# Editing a minibinder against a SHOCT domain-containing protein

The target is a SHOCT domain-containing protein from Alcanivorax.

Target sequence: MTTLSIAPREEQIELQGVPAALDQAQLVAVPDQSDRKVELVFTPKSGVACSLSLFNGRFVEYRRVARRKGAAVVFNLAFVDPKPAHDVELALPYWASAVLGGVAILAGAYLQLWPVAAGGAIWTALSMVVARRKQRNRWIFYSRHGRIALFELRQCRADAERLQKLIGILAKRGQQAWNHLPAGRERLAVEVAEHRRLQSSGAISKERYERAKRRIFGQYKA

Starting binder: RIPGEPPEDKAIREEDKKEYDKFFKDEDIELLEDDIEIAEKLYAALEALYAAAMANASDENRDFYEEYFAMLFKGSEAMIAALKKDLEEVKAQ

The predicted pose of the binder on its target:
């Protein structure tokens, strides 16, 4: 269990740990593509909506694929909360509706009333279209102290084990990267710089950046 | 995030999730429009099936098919309306 003991200790330390602390932008700088060493690539087996590649130990390139149009975005895992939120909606009424369509298919076949079976098939297909749109099973990753949503990983049954392993890897790498940062106010400034980098690259809006910045600075006043 | 998520942190995350979803508005619209198109084609298939069923129905089965398909049309229209309502809600964000 992670505790709050880190925060009080960090507030008591006045160190000359980060010389000048001049270039928070340099501390959050993303390696040029020629310098990237890709360690892991994750692509969902079904429902391809995104892909994710881990490089240089702490950076994630997140791409939206298939029907999405947008540039890849790079996140620094140091500033990503290692515990994502699990957002689940099952759309059970529409799946139940699909089951009823299946019953109609079987009843129609048994009674040799083919219009009933065909109608059941169309009903099942329509119910499943609606169910898949209303159904939601995703893991949303938030920034640490900015508390804004950064990216999501969608879970299907075929990928559940692989996804859980990936989430564990991301959490470990993020925590390791976070632990290597200077403690105290300098870390907060670097965290704000990361959100500024994300806003500049188009990954988050200016409003979300300002909200994150206020939340990060509010952490220090607590 | 502060460890040991208190209830107010959950509320903050849920609020920001809504802002996050708004950021992907154009994608959500595209996906909903695709699904509505598929649903409309399924509805058209249901109309064609109804016409074929009634053209070949025995007198004994005619009243039953009429009630059966009436229920299917009503439910299908409600399901399509639900998708269209979702689309309008996303557009309004």
């Amino acid at each position: 269990m992670t505790t709050l003991s880190i925060a009080p200790r960090e507030e008591q330390i006045e160190l000359q740990g980060v010389p000048a602390a001049l270039d928070q932008a340099q501390l959050v700088a993303v390696p040029d593509q020629s310098d990237r060493k890709v360690e892991l690539v994750f692509t969902p087996k079904s429902g391809v909506a995104c892909s994710l590649s881990l490089f240089n130990g702490r950076f994630v390139e997140y791409r939206r694929v298939a029907r999405r149009k947008g540039a890849a975005v790079v996140f620094n895992l140091a500033f990503v909360d290692p515990k994502p939120a699990h957002d689940v909606e099952l759309a059970l009424p529409y799946w139940a509706s699909a089951v009823l369509g299946g019953v109609a298919i079987l009843a129609g076949a048994y009674l040799q009333l083919w219009p009933v079976a065909a109608g059941g098939a169309i009903w099942t297909a329509l119910s499943m279209v609606v169910a898949r749109r209303k159904q939601r099973n995703r893991w949303i990753f938030y920034s640490r102290h900015g508390r804004i949503a950064l990216f999501e990983l969608r879970q299907c049954r075929a990928d559940a084990e692989r996804l859980q392993k990936l989430i564990g890897i991301l959490a470990k790498r993020g925590q390791q990267a976070w632990n290597h940062l200077p403690a105290g106010r300098e870390r907060l400034a670097v965290e704000v710089a990361e959100h500024r980098r994300l806003q500049s690259s188009g990954a988050i809006s200016k409003e979300r950046y300002e909200r994150a910045k206020r939340r990060i600075f509010g952490q220090y006043k607590a | 995030r502060i460890p040991g998520e208190p209830p107010e942190d959950k509320a903050i995350r849920e609020e920001d999730k809504k802002e996050y979803d708004k950021f992907f508005k154009d994608e959500d619209i595209e996906l909903l429009e695709d699904d509505i198109e598929i649903a409309e084609k399924l509805y058209a298939a249901l109309e064609a099936l109804y016409a074929a069923a009634m053209a070949n129905a025995s007198d004994e089965n005619r009243d039953f098919y009429e009630e059966y398909f009436a229920m299917l049309f009503k439910g299908s229209e409600a399901m399509i309306a639900a998708l269209k309502k979702d689309l309008e809600e996303v557009k309004a964000q």

Every structure and outcome here is a computed prediction, untested by experiment.

## 1. Pro3 to Asp

The binder's Pro3 sits in a loop with no lasting target contact. Does changing it to Asp improve predicted binding?

Prediction: No, binding stays roughly where it was. Asp3 finds no steady partner either, and the starting design stays.

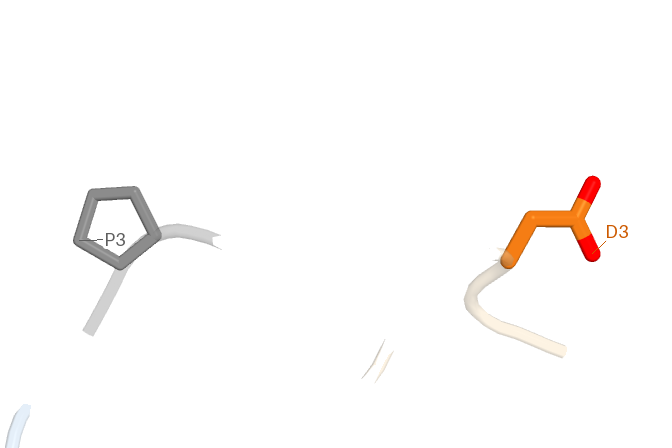
Pro3 to Asp, old side chain gray and new orange, with no target residue (otherwise blue) near enough to draw. These views use one predicted model apiece and draw its polar contacts as dashes; a bond that most other predictions lack is treated as absent in the text.

## 2. Glu19 to Asp, Phe24 to Trp

In the binder's first helix, Glu19 lies near the target's like-charged Glu207, and Phe24 rests against target Arg64. With Asp and Trp, is binding tightened or loosened?

Prediction: Seemingly neither. Asp19 pairs with target Arg211 and Trp24 adds target Tyr62, without evident benefit. Neither edit is kept.

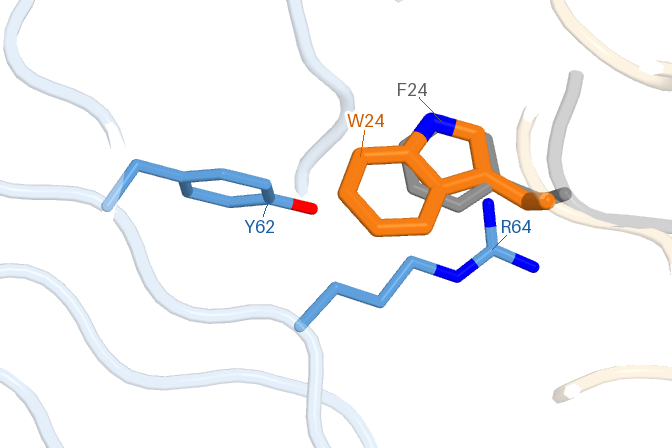
Phe24 to Trp, with target Tyr62 and Arg64.

## 3. Pro3 to Thr, Glu27 to Trp

Binder Pro3 has no steady partner, and Glu27 only grazes target Arg64. Would Thr and Trp here weaken binding, as a colleague might suspect?

Prediction: No, binding is comparable. Trp27 spreads over target Val48, Ala49, Arg64, Ala66 and Arg154, so more contact need not help. The mutant is set aside.

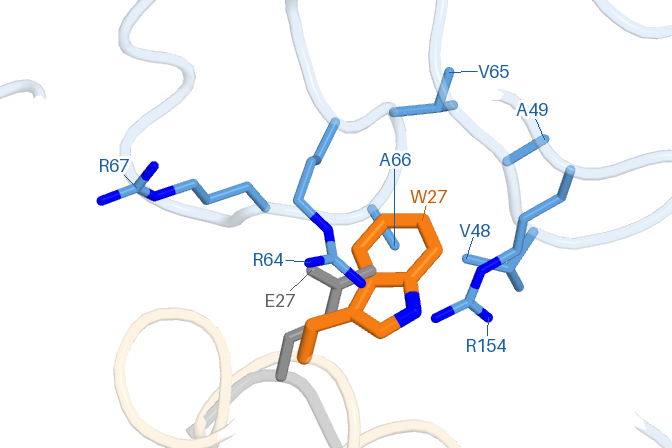
Glu27 to Trp, with target residues including Val48, Arg64 and Arg154.

## 4. Ile12 to Val, Leu83 to Phe

Binder Ile12 touches target Arg147 and Arg215, while Leu83, in the binder's second helix, meets target Val130 and Arg133. Do Val and Phe make the binder stick better?

Prediction: No, little changes, and neither is kept. Val12 gives up target Arg147, while Phe83 adds target Val129.

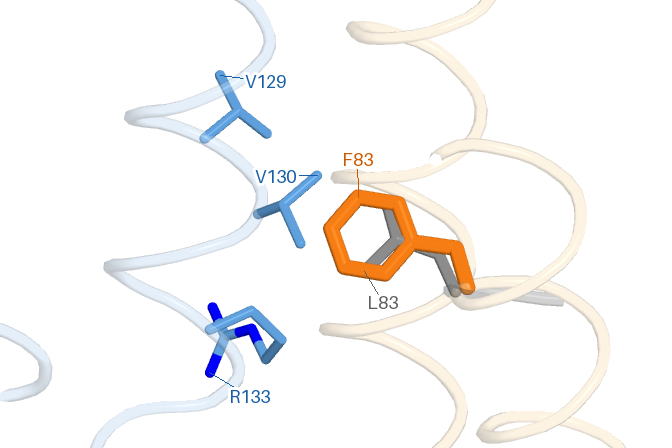
Leu83 to Phe, with target Val129, Val130 and Arg133.

## 5. Arg1 to Ser, Ala39 to Leu

The binder's loop residue Arg1 has no stable contact, and first-helix Ala39 scarcely reaches target Leu126. Do Ser and Leu tighten or loosen binding?

Prediction: They tighten it, by the look of it. Ser1 forms a backbone-to-backbone hydrogen bond with target His86, and Leu39 settles against target Leu126, Val129 and Val130. Covering that hydrophobic patch plausibly helps, though neither edit is tested alone. This mutant becomes the best design so far.

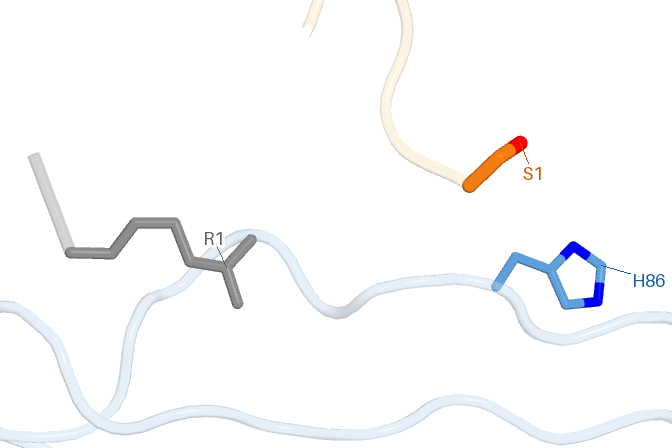
Arg1 to Ser, with target His86.

## 6. Phe24 to Met, Leu83 to Val

Binder Phe24 leans on target Arg64, and Leu83 on target Val130 and Arg133. Is it true that a mutant with Met and Val binds more poorly than the best design so far?

Prediction: Yes, and it is dropped. Met24 keeps its partner, but Val83 loses target Arg133, as does binder Leu31. Shorter reach or the missing aromatic ring could be responsible.

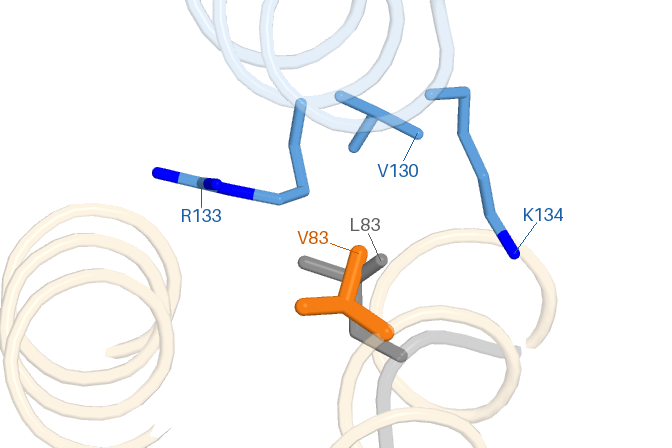
Leu83 to Val, with target Val130, Arg133 and Lys134.

## 7. Asp16 to Glu

Asp16, in the binder's first helix, touches target Ile148, hydrogen-bonds to the backbone of target Ala149, and forms salt bridges with target Arg208 and Arg211. Does Glu make the binder stick better?

Prediction: Yes, binding improves. Glu16 gives up the backbone bond, bridges target Arg211 and Arg215, and lies against target Ile148 and Arg215. Binder Tyr20 also gains a hydrogen bond to target Arg64. The longer acid probably fits this arginine cluster better, and it joins the best design so far.

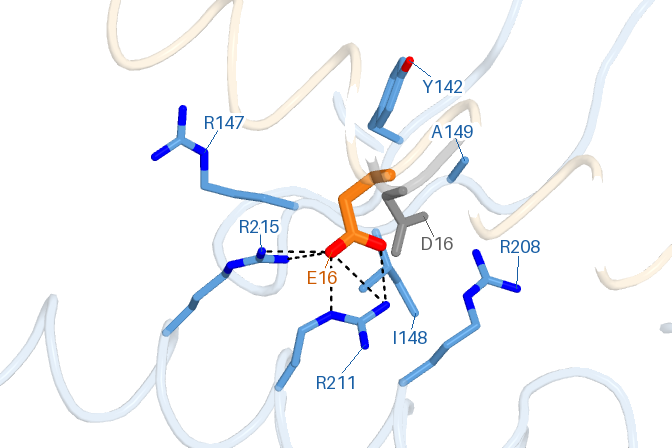
Asp16 to Glu, with target Ile148, Ala149, Arg208, Arg211 and Arg215.

## 8. Glu16 to Arg

Binder Glu16 now pairs with target Arg211 and Arg215. With Arg instead, is binding tightened or loosened?

Prediction: Greatly loosened. Arg16 loses both salt bridges and merely brushes target Tyr142 and Arg147, while binder Ser1 and Asp9 lose their partners. The target's arginines likely repel the positive charge. Glu16 stays.

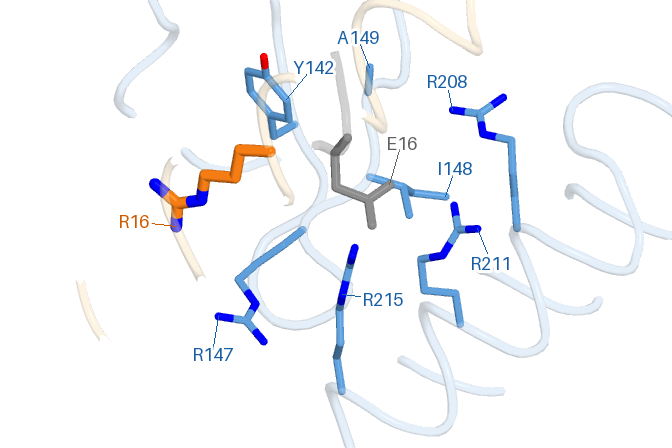
Glu16 to Arg, with target Tyr142, Arg147, Arg211 and Arg215.

## 9. Leu49 to Asp, Tyr68 to Asn

Binder Leu49 covers target Trp114, Ala118 and Ile122, while binder Tyr68 hydrogen-bonds to the target backbone at Val116 and Gly120. Would Asp and Asn bind more poorly?

Prediction: No, binding is comparable. Asn68 loses steady contact, while Asp49 touches target Pro115 and hydrogen-bonds to the backbone of target Gly119. The contacts do not readily explain this tolerance. Neither edit is kept.

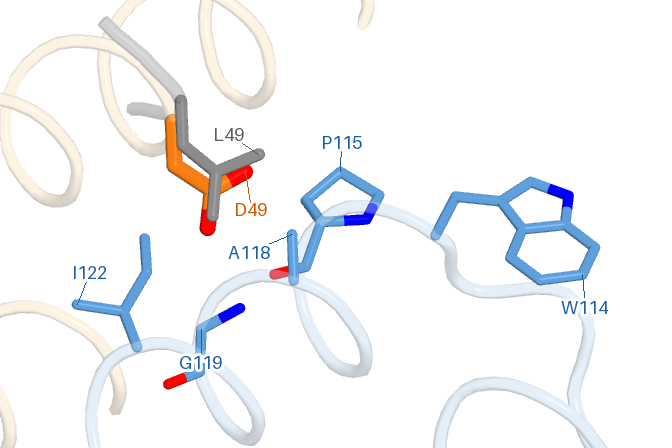
Leu49 to Asp, with target Trp114, Pro115, Ala118, Gly119 and Ile122.

## 10. Ala52 to Tyr

Binder Ala52 just skims target Trp114. Does Tyr improve binding?

Prediction: No, it stays about level. Tyr52 makes no lasting contact, suggesting a position at the interface's edge. Ala52 stays.

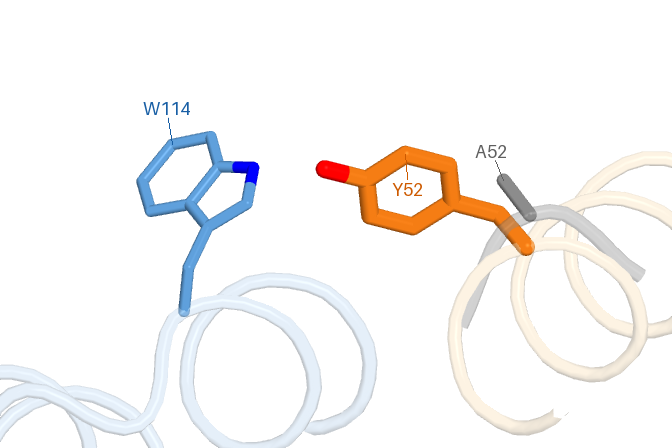
Ala52 to Tyr, with target Trp114.

## 11. Glu16 to Gln, Gly75 to Ile

Binder Glu16 bridges target Arg211 and Arg215, and the binder's second-helix Gly75 hardly meets target Trp123. Do Gln and Ile tighten or loosen binding?

Prediction: They appear to loosen it, and both are dropped. Gln16 touches target Tyr142 and Ile148 but forms no salt bridges, while Ile75 rests on target Trp123. The lost charge is the likelier cause, though the edits are not separated.

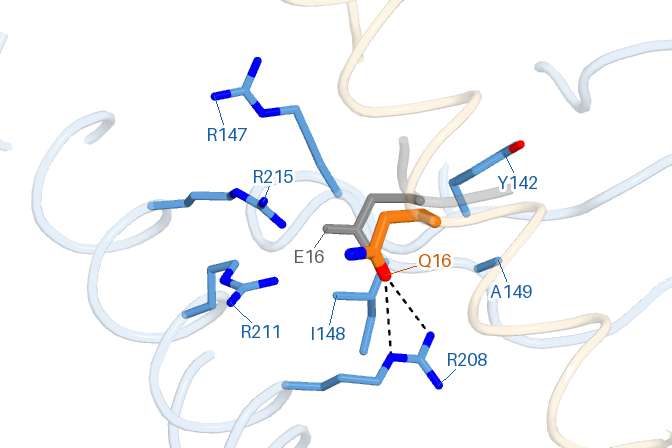
Glu16 to Gln, with target Tyr142, Ile148, Arg211 and Arg215.

## 12. Leu31 to Glu, Ala52 to Glu

Binder Leu31 lies against target Arg133, and Ala52 grazes target Trp114. Suppose a colleague expects Glu at both positions to weaken binding: does it?

Prediction: No, binding is similar. Glu31 trades packing for a salt bridge with the same arginine, perhaps an even exchange, and Glu52 reaches target Trp114. Neither is carried forward.

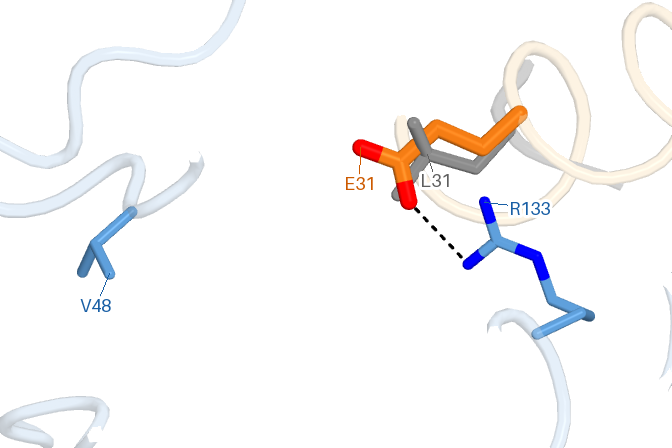
Leu31 to Glu, with target Val48 and Arg133.

## 13. Met71 to Leu, Gly75 to Met

Binder Met71 and Gly75 both only brush target Trp123. Do Leu and Met make the binder stick better?

Prediction: No, binding is much the same. Met75 settles on that tryptophan, apparently adding little, and Leu71 has no steady partner. The mutant is set aside.

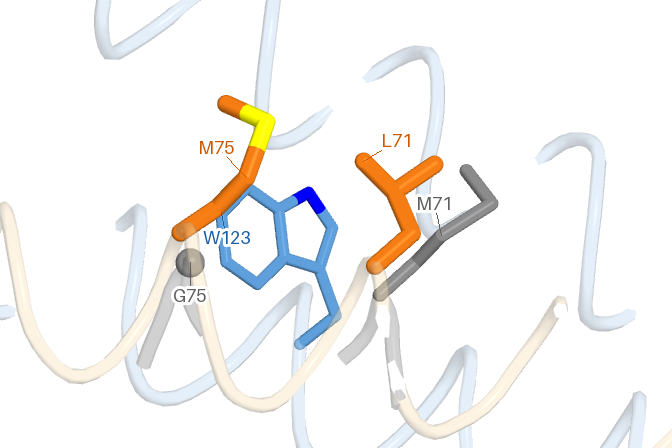
Gly75 to Met and Met71 to Leu, with target Trp123.

## 14. Asp35 to Met, Leu42 to Phe

Binder Asp35 touches target Val129 and bridges target Arg132 and Arg133, while binder Leu42 meets target Ala125 and Leu126. With Met and Phe, is binding tightened or loosened?

Prediction: Seemingly neither. Met35 lies against target Val129 and Arg133, possibly offsetting the lost bridges, and Phe42 keeps the same partners. Neither edit is retained.

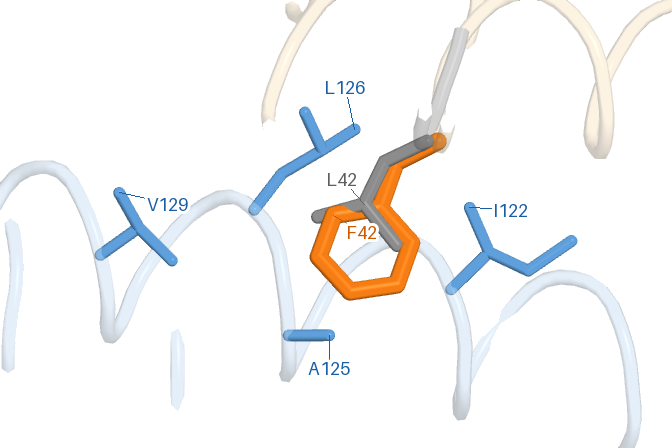
Leu42 to Phe, with target Ile122, Ala125, Leu126 and Val129.

## 15. Asp35 to Asn, Leu46 to Arg

Binder Asp35 pairs with target Arg132 and Arg133, and binder Leu46 rests on target Ile122. Is it true that Asn and Arg weaken binding?

Prediction: No, binding is comparable. Asn35 keeps only target Val129, and Arg46 scarcely reaches target Ile122. A new bridge from binder Asp28 to target Arg133, also seen in the previous mutant, may compensate. Neither edit is kept.

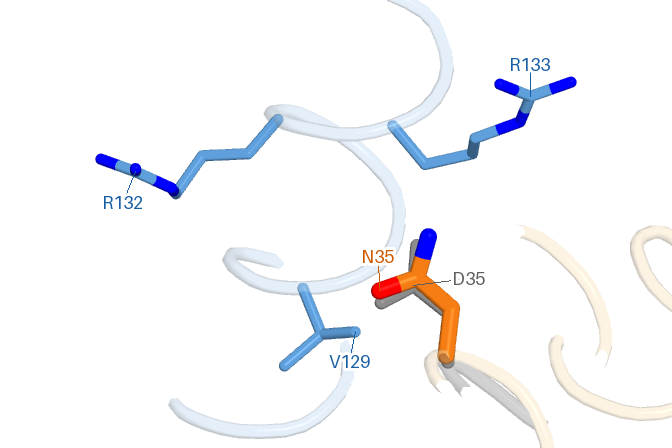
Asp35 to Asn, with target Val129, Arg132 and Arg133.

## What the target wants

The best design overall is mutant 7: SIPGEPPEDKAIREEEKKEYDKFFKDEDIELLEDDIEILEKLYAALEALYAAAMANASDENRDFYEEYFAMLFKGSEAMIAALKKDLEEVKAQ

It carries Arg1 to Ser, Asp16 to Glu and Ala39 to Leu, and is predicted to bind far better than the start.

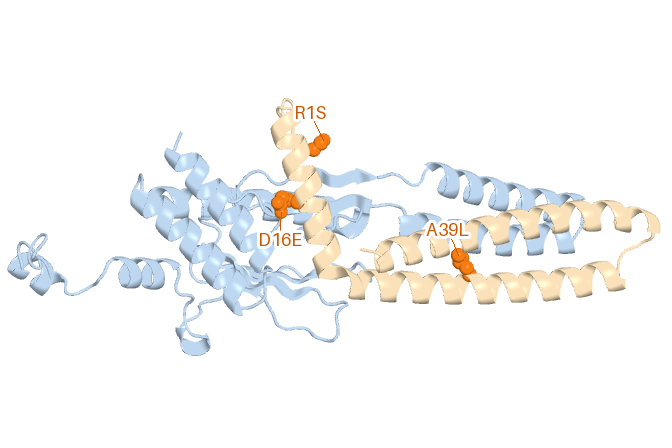
The final complex, target pale blue and binder pale orange, with binder Ser1, Glu16 and Leu39 as orange spheres.

The predictions most clearly favor an acid at binder position 16, preferably Glu, facing target Arg211 and Arg215. They also favor hydrophobic Leu39 against target Leu126, Val129 and Val130, together with Ser1. Binder Tyr20 and Met79 make broad contacts but are never varied.

The predictions argue against positive charge at binder position 16, against Gln16 paired with Ile75, and against shrinking Phe24 and Leu83 together. Binder positions 31, 35, 46, 49 and 68 tolerate the changes tried, while extra bulk at 27, 52 or 75 brings no predicted gain in these mutants.